The surface we are looking at belongs to a STAS domain-containing protein. It is a hydrophobic patch along one helix, bordered by a second helix and by loops bearing charged side chains, and a 72-residue minibinder covers it with its first and third helices.

Here is the target: MTQPTPDPAAPAAGLRVEPLIGRTGFQATGEVNAVNRSMWESALDASVAAAGSGALAGPVVHLDLSELTRVDAGGAAAVAASAGRLGPDGRIVLHSPPPHLPRILDVLWPRVPGIEVEP

And here is the starting binder: SESSEIIRELFYFLAKEGVPLEELKEKSEEMFRIEEERGEAKGEREFRRMMAPSLDRQIEREMREREERRNN

Predicted starting complex, target first:
Amino acid sequence: MTQPTPDPAAPAAGLRVEPLIGRTGFQATGEVNAVNRSMWESALDASVAAAGSGALAGPVVHLDLSELTRVDAGGAAAVAASAGRLGPDGRIVLHSPPPHLPRILDVLWPRVPGIEVEP
Amino acid sequence: SESSEIIRELFYFLAKEGVPLEELKEKSEEMFRIEEERGEAKGEREFRRMMAPSLDRQIEREMREREERRNN
């Protein structure tokens, strides 16, 4: 019996990420879950790395989440960890997130600075 | 201590979200064991990790209930 391979093009079970144009970060479509967690984490890792390079202002990562329908607590953990890696002057801006993502962050990471929500 | 305050805060927020108190007690006991062996920061991180599935279940239930209210 073979394990199913995640398909990032499948909107109900998958996740698609696409780098933003003109800003550091990405747009996510679909869901973040245990099956695609590594893809989500890799996109965040790449964005954090890109944000710190050569910037005069503090690092900023932008996430367009307007087409993201679901994020579990593991996905929220990755956002919190990324905010920590950006440092005290860093920010992650969540654009149009599903409402439960900021809620999970408020419950499990109430003291993490630098996470902003733009509805 | 700062760790104790953070754990009390997490416990409060999770209980408020509807996570069962018996589960909270069970996982906090495991967290204290980890703190004793590996340090407070690791205990806090593991507590969040152990509680994540319970929080996900509570949020899923609320989303389903909200959907039902909107459709009625």
């Amino acid at each position: 019996m073979t394990q199913p391979t995640p398909d990032p093009a499948a909107p109900a079970a998958g996740l698609r990420v696409e780098p933003l144009i003109g800003r550091t970060g990405f747009q996510a479509t679909g869901e973040v879950n245990a099956v695609n967690r590594s893809m989500w984490e890799s996109a965040l890792d790449a964005s954090v790395a890109a944000a710190g390079s050569g910037a005069l202002a503090g690092p900023v990562v932008h996430l367009d989440l307007s087409e993201l329908t679901r994020v579990d607590a593991g996905g929220a953990a990755a956002v919190a960890a990324s905010a920590g890696r950006l440092g005290p002057d860093g920010r992650i801006v969540l654009h149009s997130p599903p409402p439960h993502l900021p809620r999970i962050l408020d419950v499990l990471w109430p003291r993490v600075p630098g996470i902003e929500v733009e509805p | 201590s700062e760790s104790s305050e953070i754990i009390r805060e997490l416990f409060y927020f999770l209980a408020k979200e509807g996570v069962p108190l018996e589960e909270l007690k069970e996982k906090s006991e495991e967290m204290f064991r980890i703190e004793e062996e590996r340090g407070e920061a690791k205990g806090e991180r593991e507590f969040r990790r152990m509680m994540a599935p319970s929080l996900d279940r509570q949020i899923e239930r609320e989303m389903r209930e909200r959907e039902e209210r909107r459709n009625n």

Every structure and outcome here is a model's prediction, plausible but untested by experiment. All swaps are in the binder, and we rank each mutant against the running best, initially the starting design.

## Mutant 1: E9D+M63Q

Binder E9 forms a salt bridge with target R111, while binder M63 rests on target H100. The E9D+M63Q mutant's affinity probably sinks below that of the running best. No reliable pose emerges. Aspartate may be too short for the bridge, but either swap could be responsible.

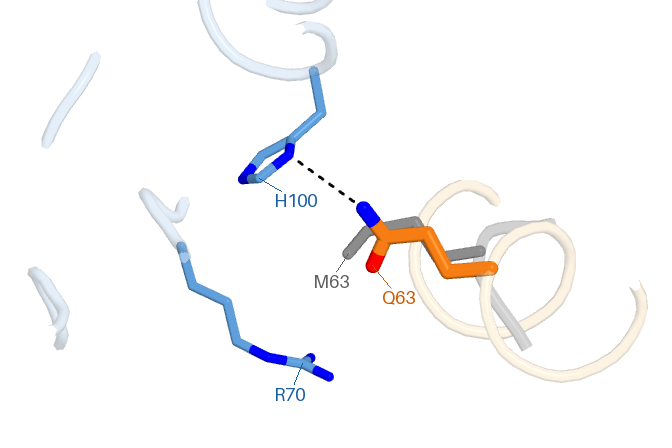
M63Q is shown near target R70 and H100, with the old side chain gray, the new one orange and target residues blue. The close-ups each come from a single predicted structure, whose polar contacts are dashed; the text goes by what most predictions agree on, which may be fewer bonds.

## Mutant 2: E9K+E60D

These two glutamates pair with target R111 and R70, respectively. With E9K+E60D, the modelled complex seems far more loosely bound. Its geometry is uncertain, but lysine presumably repels R111, and aspartate may struggle to reach R70.

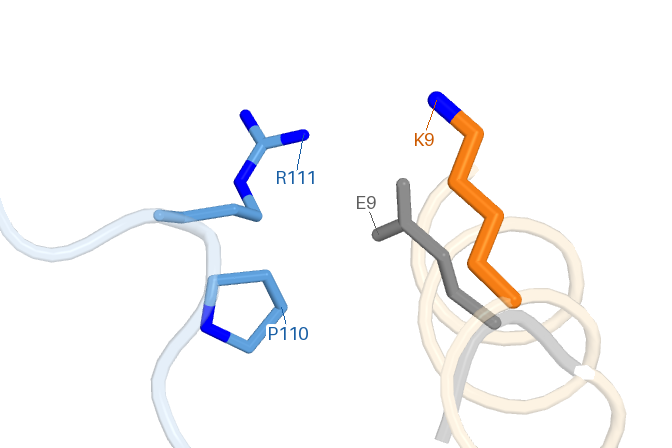
E9K appears beside target P110 and R111.

## Mutant 3: Q58Y

Q58, on the binder's third helix, has no lasting contact with the target. Q58Y is predicted to render the binder much less potent at binding. The model cannot place this mutant reliably, and the contacts offer no explanation.

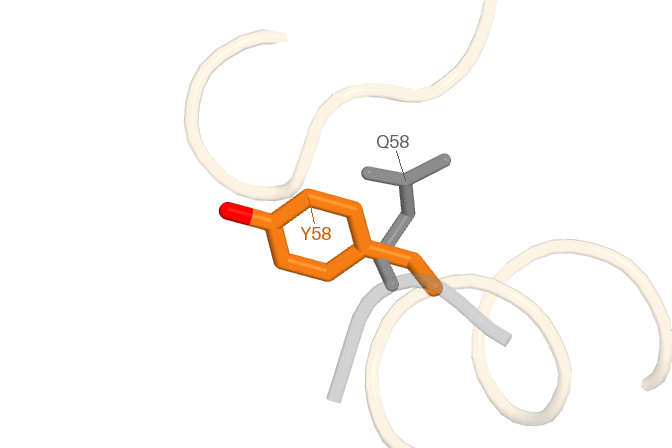
Q58Y is shown with no target residue close enough to draw.

## Mutant 4: E9Y

Now E9, the partner of target R111, changes alone. Introduced into the running best, E9Y produces a predicted loss in binding. We have no dependable structure, but the likely cost is the salt bridge, which neutral tyrosine cannot form.

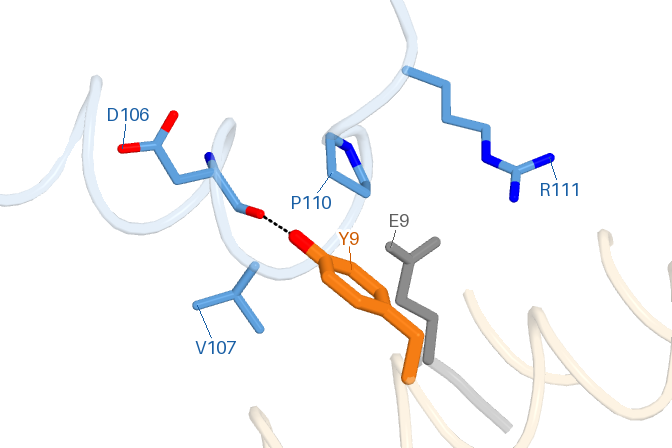
E9Y is drawn with target D106, V107, P110 and R111.

## Mutant 5: E17D

Further along the first helix, E17 pairs with target R103 and leans on target V107. The E17D mutant's affinity probably falls far below that of the running best. The pose is unresolved. Since the charge is unchanged, the shorter reach may be what matters.

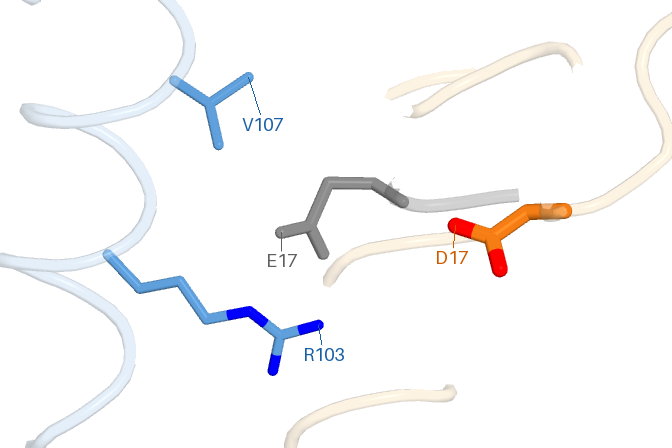
E17D is laid onto the earlier design's pose beside target R103 and V107.

## Mutant 6: F13R+E17Q

Binder F13 lies against target V107 and P110, one turn from E17 and its bridge to target R103. With F13R+E17Q, the modelled complex seems far more tightly bound, and this becomes the running best.

Arginine keeps the ring's packing partners and adds a salt bridge to target D106, plus a hydrogen bond to that residue's backbone. Glutamine stays on V107 and hydrogen-bonds to R103. Elsewhere, binder E9 and L10 settle against target P110, while binder E5 and M63 let go of target R111 and H100. The D106 contacts plausibly help, though this pair alone cannot apportion credit.

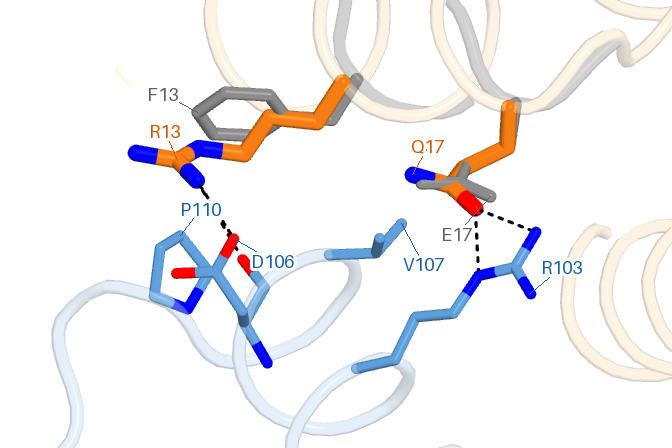
F13R+E17Q is shown with target R103, D106, V107 and P110.

## Mutant 7: A52M+M63D

On the third helix, A52 only grazes target A73 and L108, and M63 now lacks a regular partner. A52M+M63D is expected to make the binder more potent at binding, so we carry both forward.

Methionine nestles against target A73 and W109, while aspartate forms a salt bridge with target R70 and a hydrogen bond with target H100. Fuller packing, charge pairing or both could account for the gain.

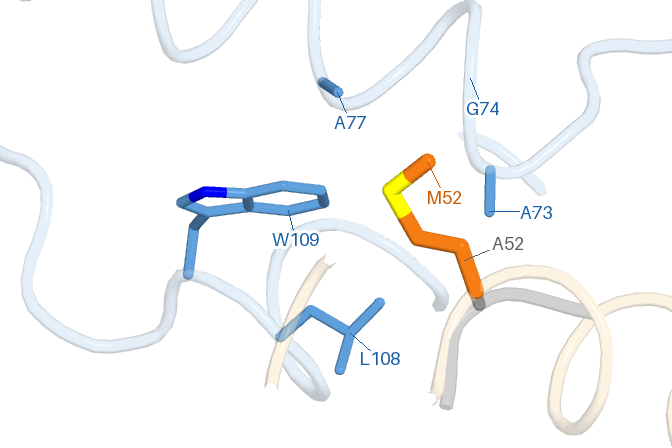
A52M appears among target A73, G74, A77, L108 and W109.

## Mutant 8: I59N

Binder I59 sits against target H100, R103 and I104. Introduced into the running best, I59N produces a large computed loss in binding. Asparagine keeps H100 but leaves I104, and it hydrogen-bonds to R103 while binder Q17 loses its own bond there. A polar group seems a poor trade for hydrophobic packing here.

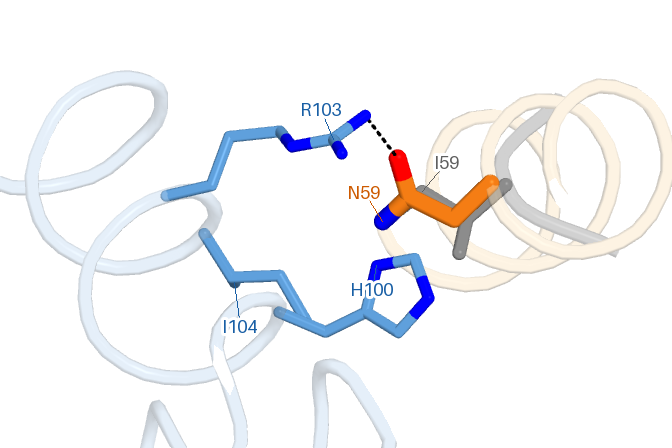
I59N is drawn with target H100, R103 and I104.

## Mutant 9: L55F

Binder L55 meets the hydrophobic patch at target I104, V107 and L108. The L55F mutant's affinity probably drops below that of the running best. The ring keeps those partners and reaches target R103, but binder L10 and I59 lose touch with target P110 and R103, respectively. The extra bulk may disturb the surrounding fit.

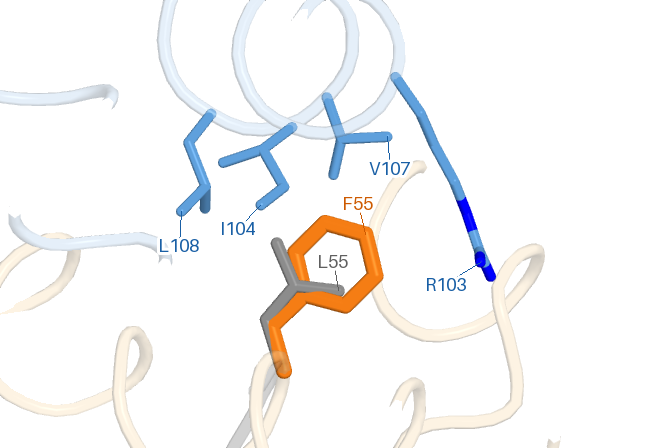
L55F is shown against target R103, I104, V107 and L108.

## Mutant 10: L55W

The same leucine, on the same patch, now becomes tryptophan. With L55W, the predicted complex seems far more loosely bound. No trustworthy arrangement emerges, but the trend from leucine through phenylalanine to tryptophan suggests limited room.

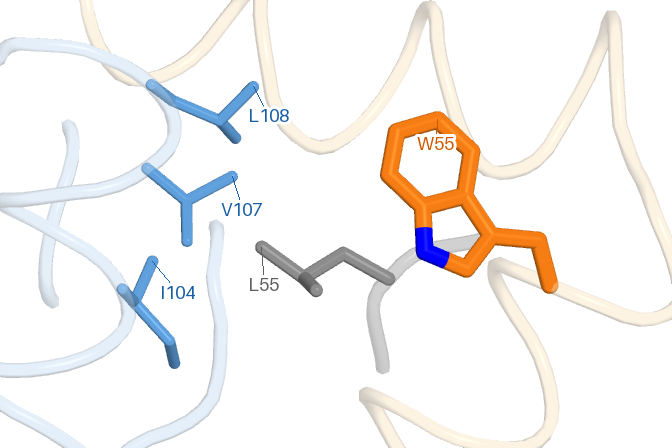
L55W is overlaid on the earlier pose with target I104, V107 and L108.

## Mutant 11: R13Q+D56G

Binder R13 engages target D106, V107 and P110. Binder D56 touches target D72 and A73, hydrogen-bonding to the latter's backbone. R13Q+D56G is predicted to leave the binder much less potent at binding. Its placement is uncertain. Glutamine lacks the charge for a salt bridge, and glycine removes a side chain and tends to loosen helices, so either could hurt.

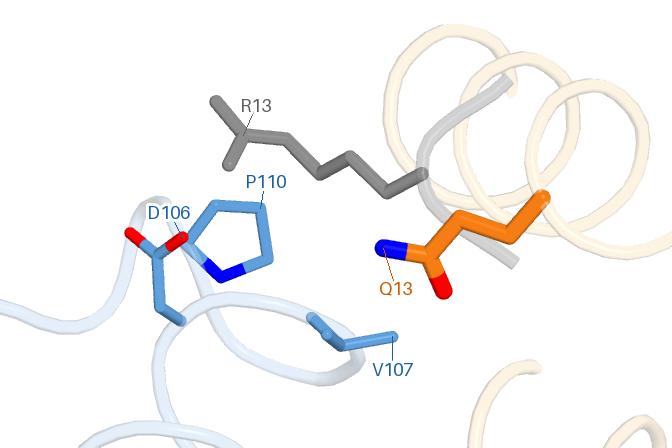
R13Q is overlaid on the earlier pose near target D106, V107 and P110.

## Mutant 12: D56K+I59L

Notice that binder D56, while bonding to target A73, sits near the like charge of target D72. One turn on, I59 covers target H100, R103 and I104. Introduced together, D56K+I59L produces a large predicted loss in binding, with no clear pose. Any benefit from reversing the charge may be outweighed by losing the backbone bond or by leucine's different shape.

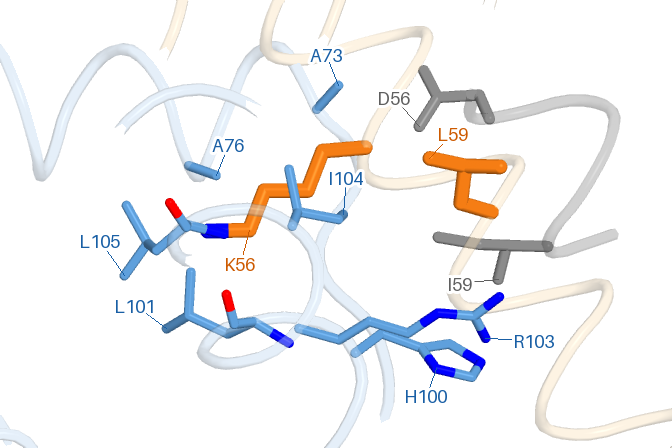
D56K+I59L is laid onto the earlier pose near target residues including A73, H100, R103 and I104.

## Mutant 13: M31A

M31 lies on the binder's second helix and makes no consistent target contact. The M31A mutant's affinity probably rises above that of the running best, and we keep the swap. Alanine has no regular partner either, so contacts do not explain this. Its preference for helices might help the fold.

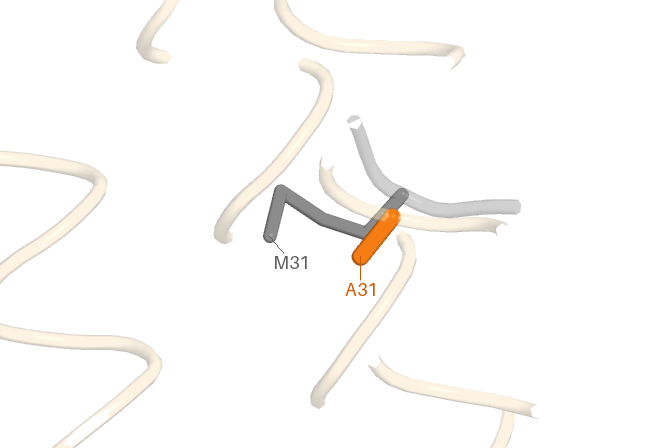
M31A is shown with no target residue within drawing range.

## Mutant 14: E9D+I59K

We return to binder E9, paired with target R111, and binder I59, resting on target H100, R103 and I104. With E9D+I59K, the computed complex seems much more loosely bound. Without a firm pose, we can only infer that lysine is unwelcome beside R103 and I104, or that the shorter acid weakens the bridge.

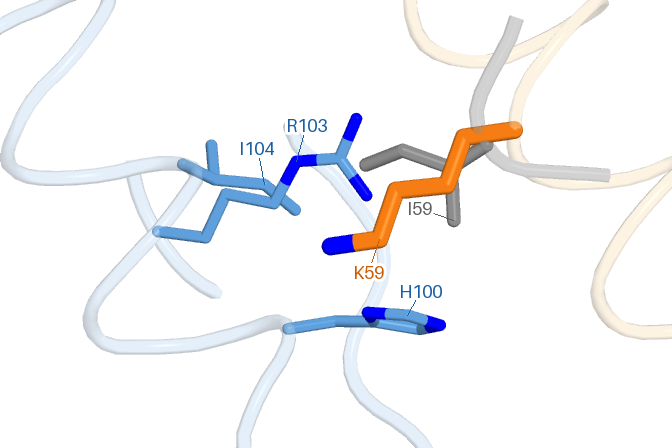
I59K is overlaid on the earlier pose with target H100, R103 and I104.

## Mutant 15: R8Q+K42R

Neither R8, on the binder's first helix, nor K42, on its third, holds on to the target. R8Q+K42R is predicted to leave the binder about as potent at binding as before, and the running best stands. The new side chains also make no lasting contact, which probably explains the indifference.

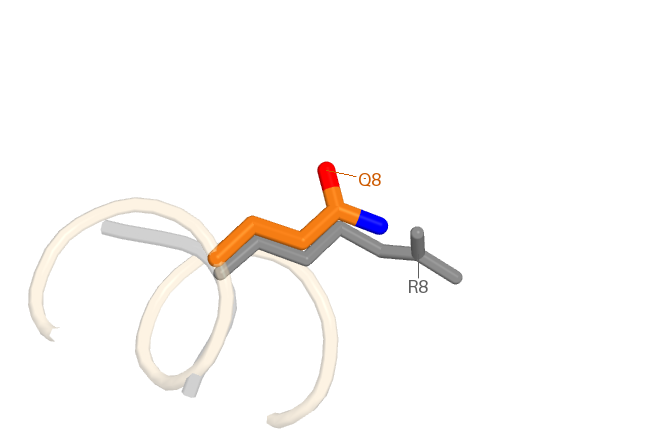
R8Q appears with no target residue near enough to include.

## Mutant 16: M52K+D63N

Binder M52 now touches target A73, A77 and W109, while binder D63 bonds to target R70 and H100. Introduced into the running best, M52K+D63N produces a steep predicted loss in binding. The model finds no convincing pose. Putting a charge among nonpolar neighbours and removing a salt bridge are both plausible causes.

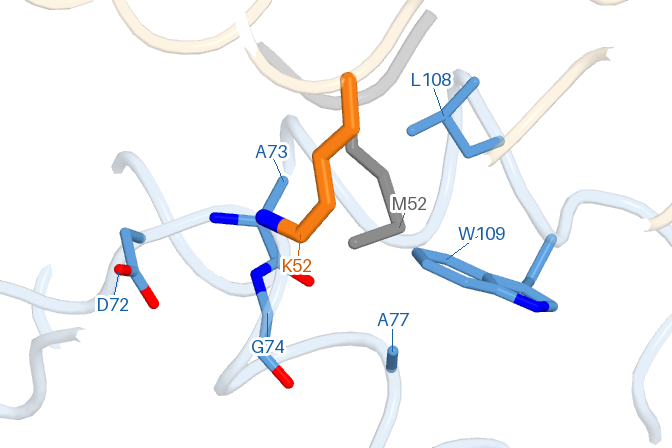
M52K is laid onto the earlier pose among target residues including A73, A77 and W109.

## Mutant 17: R13I

Here R13 changes alone, the residue that bonds to target D106 and lies across target V107 and P110. The R13I mutant's affinity probably sinks far below that of the running best. Isoleucine retains the packing but loses both bonds to D106, our clearest sign that those polar contacts matter.

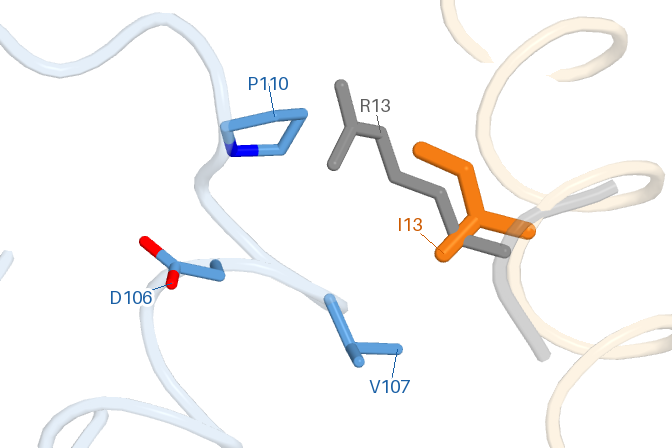
R13I is shown beside target D106, V107 and P110.

## Mutant 18: Q17W+R48F

Binder Q17 hydrogen-bonds to target R103 and touches target V107. Binder R48 bonds to the backbone of target L108 and rests on target W109. With Q17W+R48F, the modelled complex seems far more loosely bound.

Tryptophan lies against target R103, I104 and V107, and phenylalanine against target A77 and W109, but both hydrogen bonds are gone. Other contacts shift too: binder L55 gains target A73, for example, while binder M52 loses W109. The new packing apparently cannot replace what is lost.

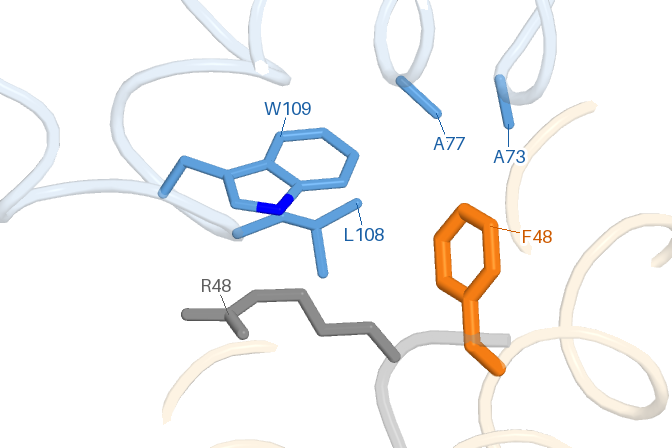
R48F is drawn with target A73, A77, L108 and W109.

## What this target wants

The best design overall carries F13R+E17Q+M31A+A52M+M63D and is predicted to bind far better than the start, with a confidently modelled interface.

Here is its sequence: SESSEIIRELFYRLAKQGVPLEELKEKSEEAFRIEEERGEAKGEREFRRMMMPSLDRQIEREDREREERRNN

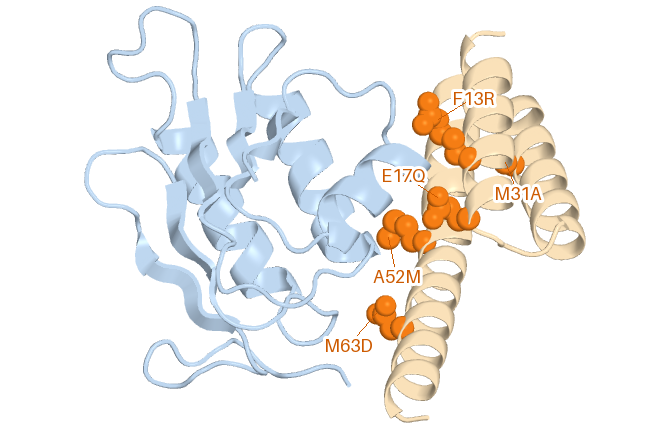
The final complex shows the target in pale blue and the binder in pale orange, with side chains that differ from the start as orange spheres.

The predictions favor a closely fitted hydrophobic centre. Binder L10, L14, L55 and I59 together cover target I104, V107 and L108, with leucine preferred at 55 and isoleucine at 59. Binder M52 extends the packing to target A73, A77 and W109, though its benefit is seen only together with D63.

Around that centre, they favor polar side chains of suitable charge and reach. The binder offers arginine at 13 to target D106, glutamate at 9 to target R111, and glutamine at 17 and glutamate at 62 to target R103. Its acids at 60 and 63 meet target R70, and its R48 and D56 hold the target's backbone.

They argue against aromatic bulk at binder position 55, polar side chains at 59, a shortened acid at 17, and giving up hydrogen bonds or salt bridges for packing alone.